# A nanobody against a Parcubacteria DUF5659 protein

The target was a DUF5659 domain-containing protein from the Parcubacteria group, possibly a single domain of it.

Target sequence: MAVPTKIKLKDFFKAVQLIAVEKGITANPYKGSRGSAVCFRFFKKNEETPFYLFCYDEDLHSRVIYSDDLKKACKGLGINKKEFEGFVKKMR

Starting nanobody (VHH), numbered sequentially along the chain: QVQLQESGGGLVQAGGSLRLSCVASGRTFGLYFHVWFRQAPGKERKFVAAIDDEGTLYAESVKGRFTISRDNAKNTVHLQMNSLKPEDTAVYYCHSLTEVTFFSYWGKGTQVTVSS

All structures and outcomes here were computed, and none was checked by experiment.

## F33Y

F33Y appeared highly detrimental to predicted binding. In the starting design, the first incumbent, F33 in CDR1 lay against the target's helical K14 and L18, while the mutant could not be placed reliably. Tyrosine adds only a hydroxyl, which may have been costly to bury beside leucine and the hydrocarbon stem of lysine.

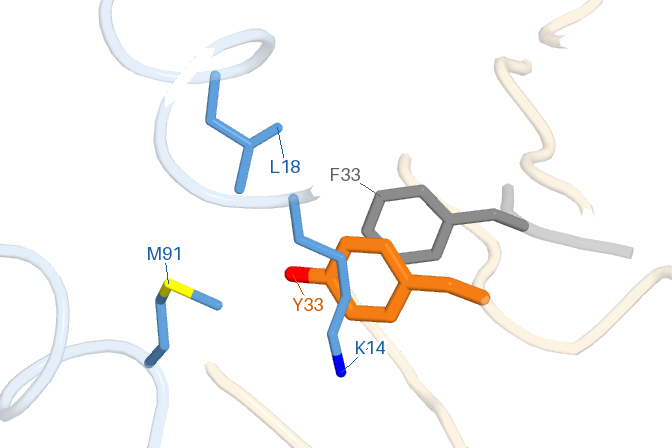
F33Y near the target's K14, L18 and M91, with the old side chain gray, the new one orange and target residues blue. Only one of the repeated predictions is pictured each time, with dashes for its possible hydrogen bonds; the text counts only contacts that most of the models share.

## E54F

With E54F swapped in, the nanobody ended up a much weaker binder in the prediction. E54 in CDR2 had formed a salt bridge with the target's K10. Phenylalanine cannot pair with a charge, and the loss of that pairing plausibly explained why no dependable binding mode emerged.

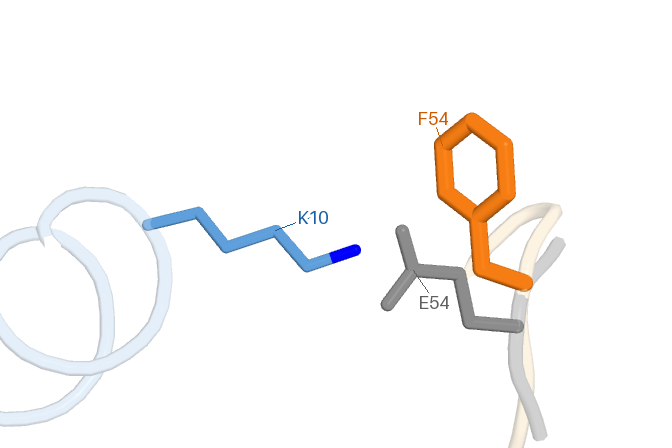
E54F beside the target's K10.

## E54P + L97E

Relative to the incumbent, E54P + L97E made the modelled interaction far weaker. Proline removed the acid that had paired with the target's K10 and restricted the CDR2 backbone. Glutamate put a charge in CDR3 where L97 had only grazed the target's Q17. The mutant's position on the target was uncertain, and either mutation, or both, could have been responsible.

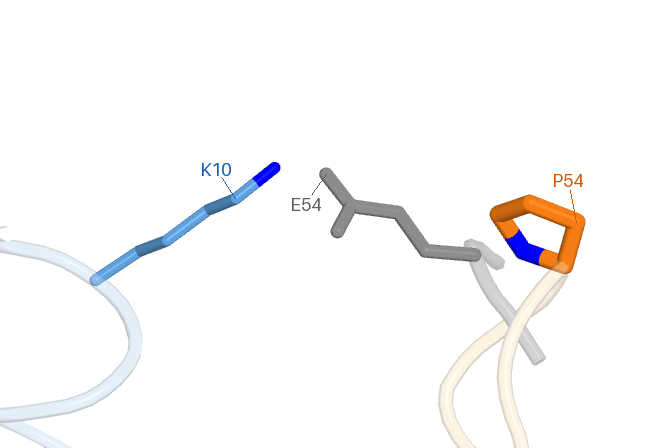
E54P near the target's K10, with the double mutant laid onto the earlier design's pose.

## L97F

When L97F was introduced into the incumbent, predicted binding was severely weakened. The binder's L97 had made only a glancing contact with the target's Q17, so the old contacts did little to explain the loss of a credible complex. A rigid ring may have fitted poorly where leucine sat, or altered the shape of CDR3.

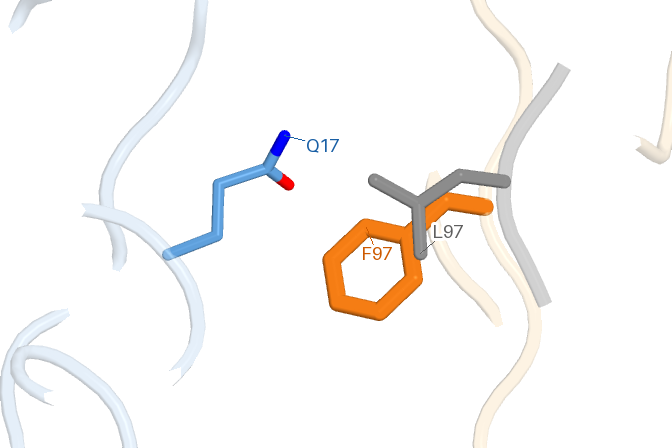
L97F beside the target's Q17.

## F102A

The computed effect of F102A on target engagement was a steep reduction. F102 in CDR3 had nestled against the target's F13, P29, Y30, K31 and V38, a largely nonpolar patch well suited to an aromatic ring. Alanine's methyl group could presumably cover little of it, and the mutant found no convincing placement.

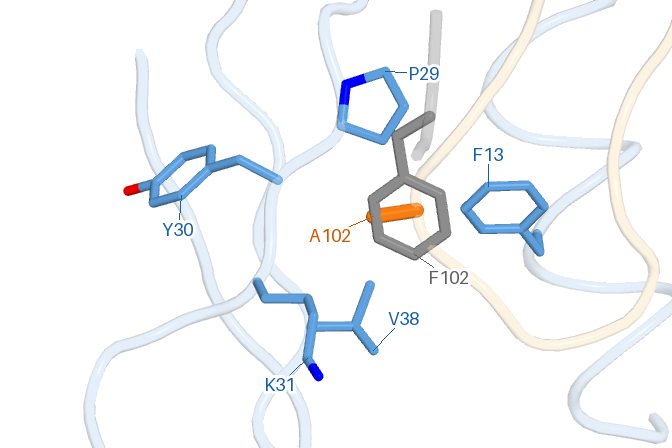
F102A with the target's F13, P29, Y30, K31 and V38.

## F102V

F102V appeared very harmful to predicted binding. Valine kept the position hydrophobic, but it is shorter than phenylalanine and branches next to the backbone. It probably could not reproduce the ring's reach across the target's F13, P29, Y30, K31 and V38, and the complex was again poorly defined.

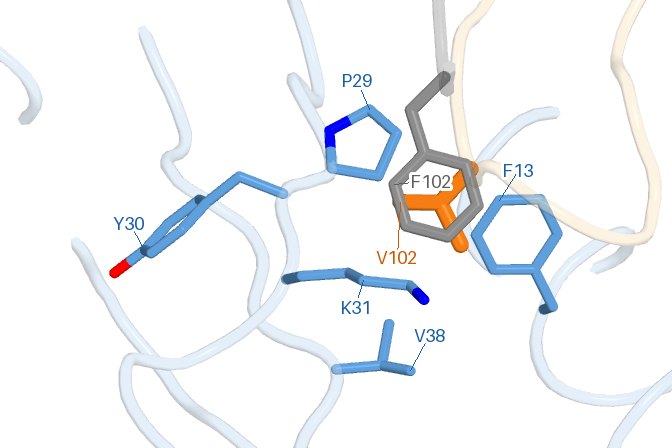
F102V with the target's F13, P29, Y30, K31 and V38.

## D52E

Swapping in D52E left a binder predicted to be far weaker. D52 in CDR2 had made a salt bridge with the target's K14. Glutamate kept the charge and added just a methylene, yet the mutant had no trustworthy pose. This suggested that the exact placement of the carboxylate mattered, for the bridge or for the loop itself.

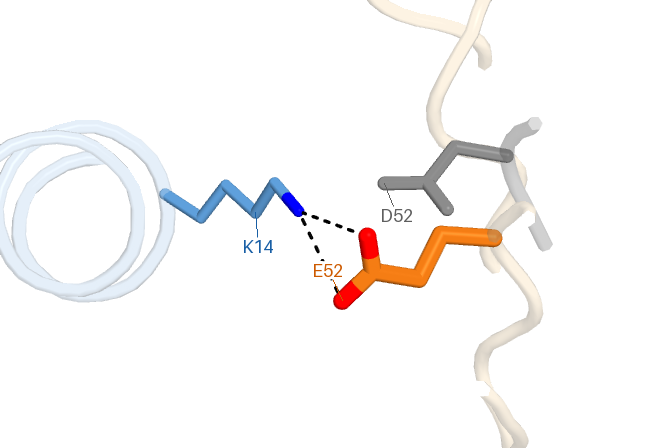
D52E beside the target's K14.

## E54Y

Compared with the incumbent, E54Y made the predicted interaction much weaker, and no clear bound arrangement remained. Tyrosine can form hydrogen bonds, but it lacks the charge with which E54 had engaged the target's K10. Every replacement tried here had removed the acid and fared badly, consistent with a need for the salt bridge.

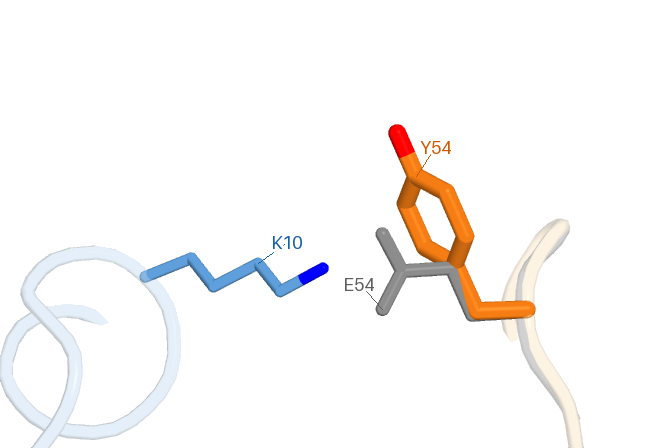
E54Y near the target's K10, with the mutant laid onto the earlier design's pose.

## F102G + F103L

When F102G + F103L was introduced, modelled binding improved, and this mutant became the incumbent. The broad contact of F102 shrank to a light touch of G102 on the target's F13 and P29. Position 103, previously without a consistent contact, now rested its leucine against the target's P29 and Y30.

The pose also shifted. The binder's Y32 came against the target's K10 and hydrogen bonded to its backbone, and the binder's E54 gained a salt bridge with the target's R92. Framework residues K46 and F47 lost, respectively, their packing and backbone hydrogen bond with the target's E22.

Since alanine and valine alone had failed at 102, simply shrinking that side chain was an unlikely explanation. Glycine's flexibility may have let leucine take over part of the nonpolar patch, but neither mutation was tested alone, so the credit belonged to the pair.

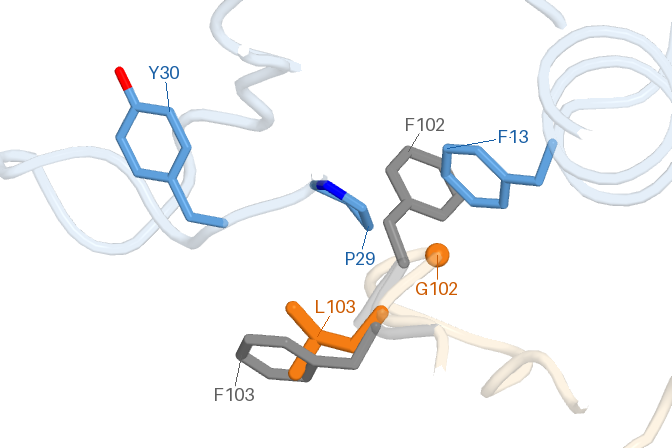
F102G + F103L near the target's F13, P29 and Y30, with the old binder laid onto the new pose.

## Y32N

The predicted effect of Y32N on engagement was a sharp fall from the new incumbent. Y32 in CDR1 had lain along the target's K10 and K14, besides hydrogen bonding to the backbone of K10. Asparagine is polar but short, with no ring to cover lysine stems, which may be why the mutant did not dock convincingly.

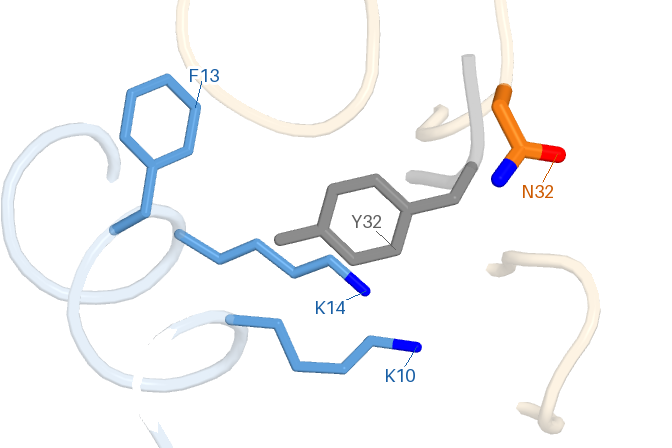
Y32N with the target's K10, F13 and K14.

## L57Y

L57Y appeared strongly detrimental to computed binding. L57 in CDR2 only brushed the target's helical K90 and M91 in the incumbent, yet tyrosine left the binding mode unresolved. So light a contact did not explain the result, although a larger, stiffer side chain may have been hard to accommodate.

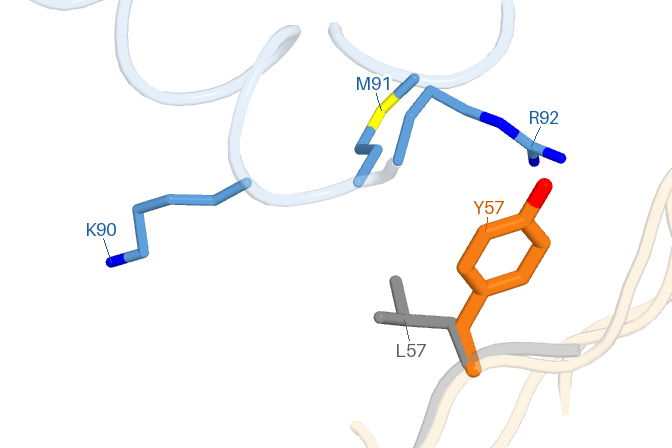
L57Y near the target's K90, M91 and R92, with the mutant laid onto the earlier design's pose.

## S104L

With S104L swapped in, the design ended up a far weaker binder by prediction. S104 in CDR3 had sat against P29, on a strand of the target. Leucine might seem a natural partner for proline, but the mutant had no reliable placement. The space may have suited only a small residue, or the serine hydroxyl may have been useful.

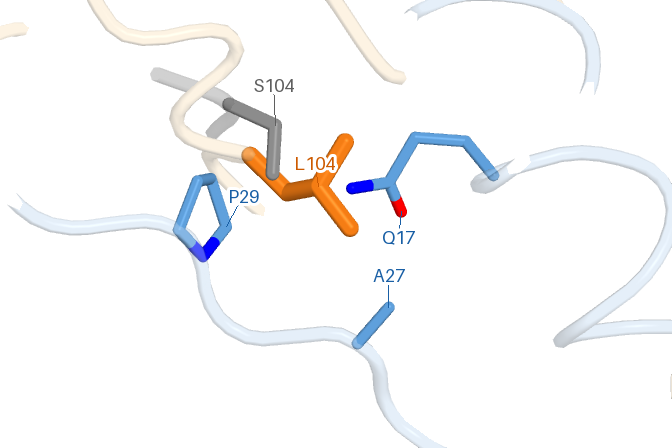
S104L near the target's Q17, A27 and P29, with the mutant laid onto the earlier design's pose.

## Y32F

Relative to the incumbent, Y32F made the predicted interaction stronger, and it was carried forward. F32 kept the contacts with the target's K10 and K14 while giving up the hydrogen bond to the K10 backbone. Taken with Y32N, this suggested that the ring was the useful part of tyrosine. The hydroxyl's bond may not have repaid the cost of shedding water.

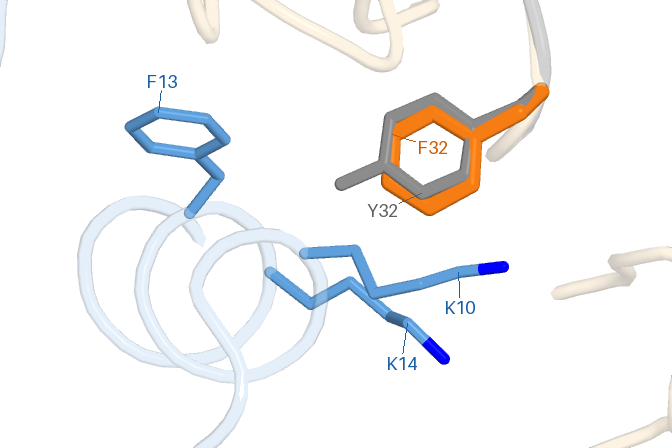
Y32F with the target's K10, F13 and K14.

## L57I

When L57I was introduced, predicted binding was greatly weakened and the pose became uncertain. The binder's L57 still had only marginal contact with the target's K90 and M91, which again left the outcome unexplained. Isoleucine has the same size as leucine, so its failure alongside tyrosine hinted that shape mattered here, perhaps within CDR2 itself.

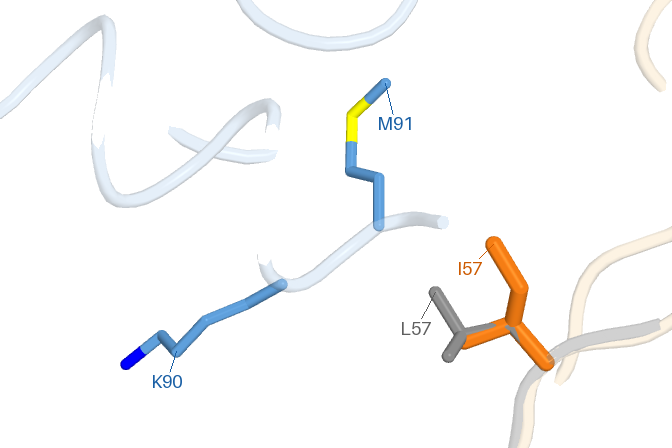
L57I near the target's K90 and M91, with the mutant laid onto the earlier design's pose.

## T98N

The modelled effect of T98N on engagement was an improvement, making this mutant the incumbent. Threonine and asparagine at this CDR3 position both merely skimmed the target's F13, and the changes lay elsewhere. The binder's E54 gained a salt bridge with the target's K10, its H95 a hydrogen bond to Q17, and its E99 a contact with K14.

In exchange, the binder's F32 came away from the target's K10 and K14, and its L97 from Q17. Asparagine tolerates backbone conformations that threonine disfavors, so the benefit may have come indirectly, through a resettling of the loop.

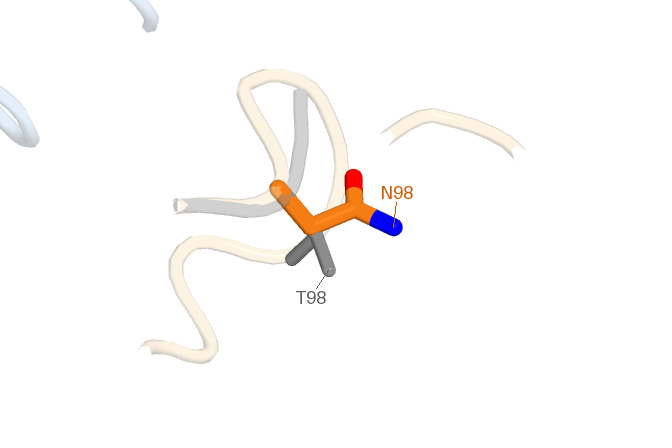
T98N, with no target residue close enough to be drawn.

## F33W

F33W appeared inconsequential for predicted binding, and the incumbent kept F33. Tryptophan met the target's K14 and L18 as phenylalanine had, while the binder's V35 lost contact with L18 and its H95 lost the hydrogen bond to Q17. Any gain from the larger ring may have been offset by those losses. Its tolerance suggested that tyrosine's problem had been the hydroxyl rather than bulk, though that mutant came from an earlier design.

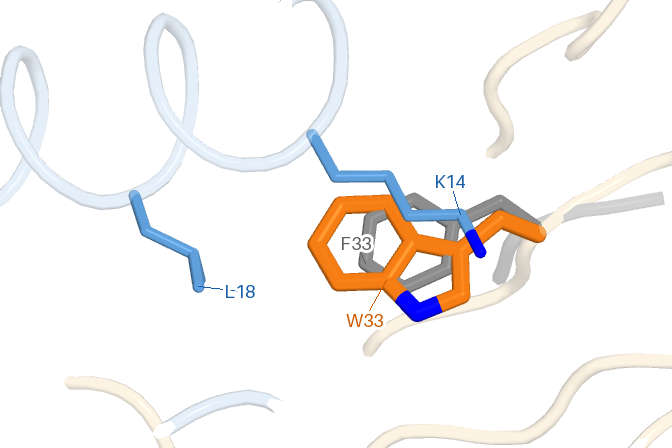
F33W with the target's K14 and L18.

## L97K

Swapping in L97K gave a much weaker predicted binder, with no well-supported pose. By now the binder's L97 lay against the target's F13 and K14, so lysine would have put a positive charge beside a nonpolar ring and another lysine. Since phenylalanine had also failed here, the position seemed to need leucine's shape as well as its hydrophobicity.

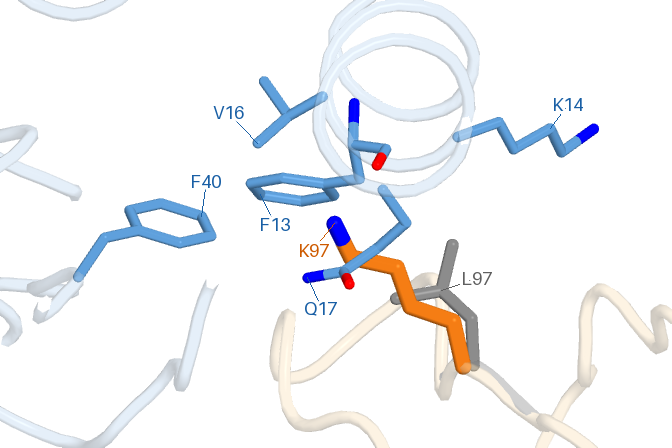
L97K near the target's F13, K14, V16, Q17 and F40, with the mutant laid onto the earlier design's pose.

## N98L

Against the incumbent, N98L made the computed interaction far weaker, leaving no dependable complex. The binder's N98 had scarcely reached the target's F13, so direct contacts did not account for the drop. Threonine had been workable and asparagine better, suggesting that a small polar residue supported the CDR3 conformation in a way leucine could not.

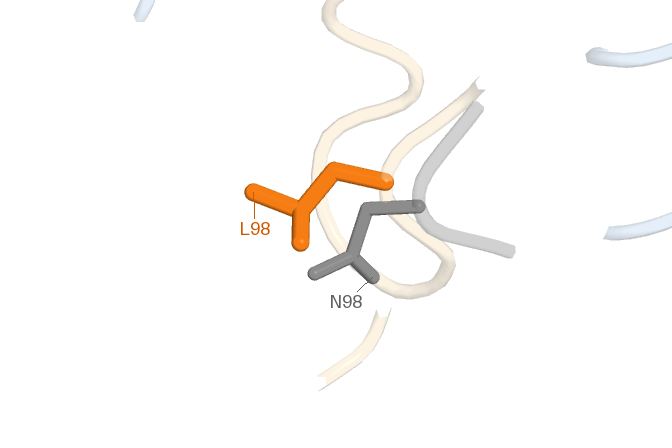
N98L with the mutant laid onto the earlier design's pose and no target residue close enough to be drawn.

## H95N

When H95N was introduced, predicted binding improved, and the mutation was kept. H95 in CDR3 had both pressed against and hydrogen bonded to the target's Q17, whereas N95 retained just the bond. The binder's L97 regained contact with Q17, and its F47 recovered the backbone hydrogen bond to the target's E22.

The binder's L97, E99 and L103 lost contacts with the target's K14, K10 and Y30, respectively. An amide is a good partner for glutamine, and the smaller side chain may have let the surrounding residues settle more favorably.

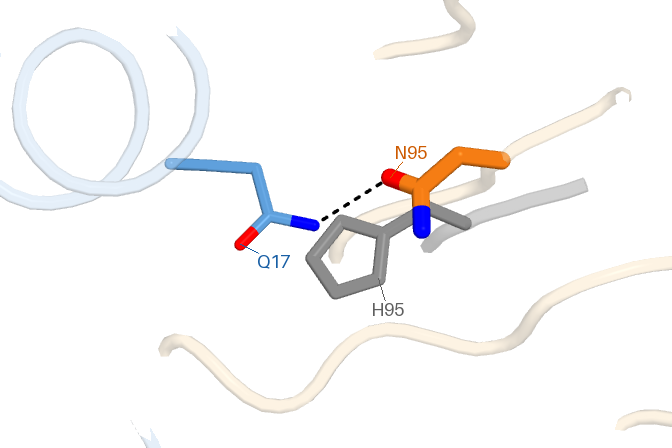
H95N beside the target's Q17.

## The final design

The best design carried Y32F + H95N + T98N + F102G + F103L. It was predicted to bind far better than the starting nanobody, with a confidently modelled interface.

Final sequence: QVQLQESGGGLVQAGGSLRLSCVASGRTFGLFFHVWFRQAPGKERKFVAAIDDEGTLYAESVKGRFTISRDNAKNTVHLQMNSLKPEDTAVYYCNSLNEVTGLSYWGKGTQVTVSS

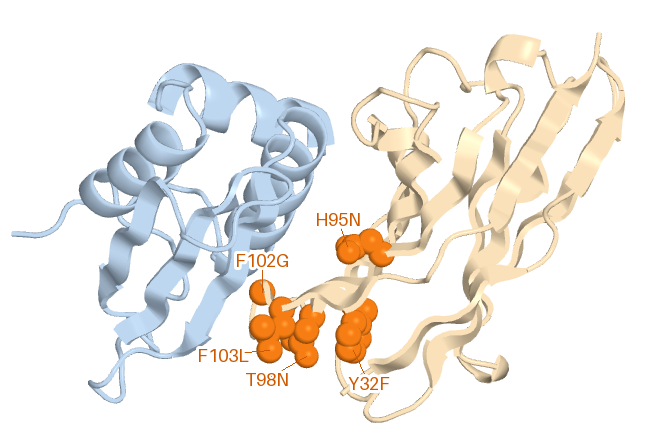
The whole final complex, with the target pale blue, the binder pale orange and side chains that differ from the start as orange spheres.

## What this target wants from a binder

The predictions favored nonpolar cover for the target's helical L18 and V21. The binder's F33, V35, F37 and F47 met L18, while F37 and W106 met V21. Of these binder positions only 33 was varied, and it accepted phenylalanine or tryptophan but not tyrosine.

They also favored acids facing the target's basic residues. In the final model, the binder's D52 paired with K14 and R92, E54 with K10 and R92, E99 with K14, and E44 with K45. Lengthening D52 or removing the charge at 54 was strongly disfavored.

In CDR3, the preferred partners for the target's Q17 were small and polar, with the binder's N95 and S104 both hydrogen bonding to it. Leucine suited binder position 97, against the target's F13 and Q17, and L103 covered the target's P29, having arrived together with G102. Alanine or valine alone at 102, phenylalanine or lysine at 97, and leucine at 104 were all predicted to be very damaging.

Finally, the predictions favored care at binder positions with little direct contact. Leucine at 57, against the target's M91, tolerated neither isoleucine nor tyrosine. Position 98 did best with asparagine and poorly with leucine, while position 32 did best with phenylalanine and poorly with asparagine, although neither position was a main contact in the final model.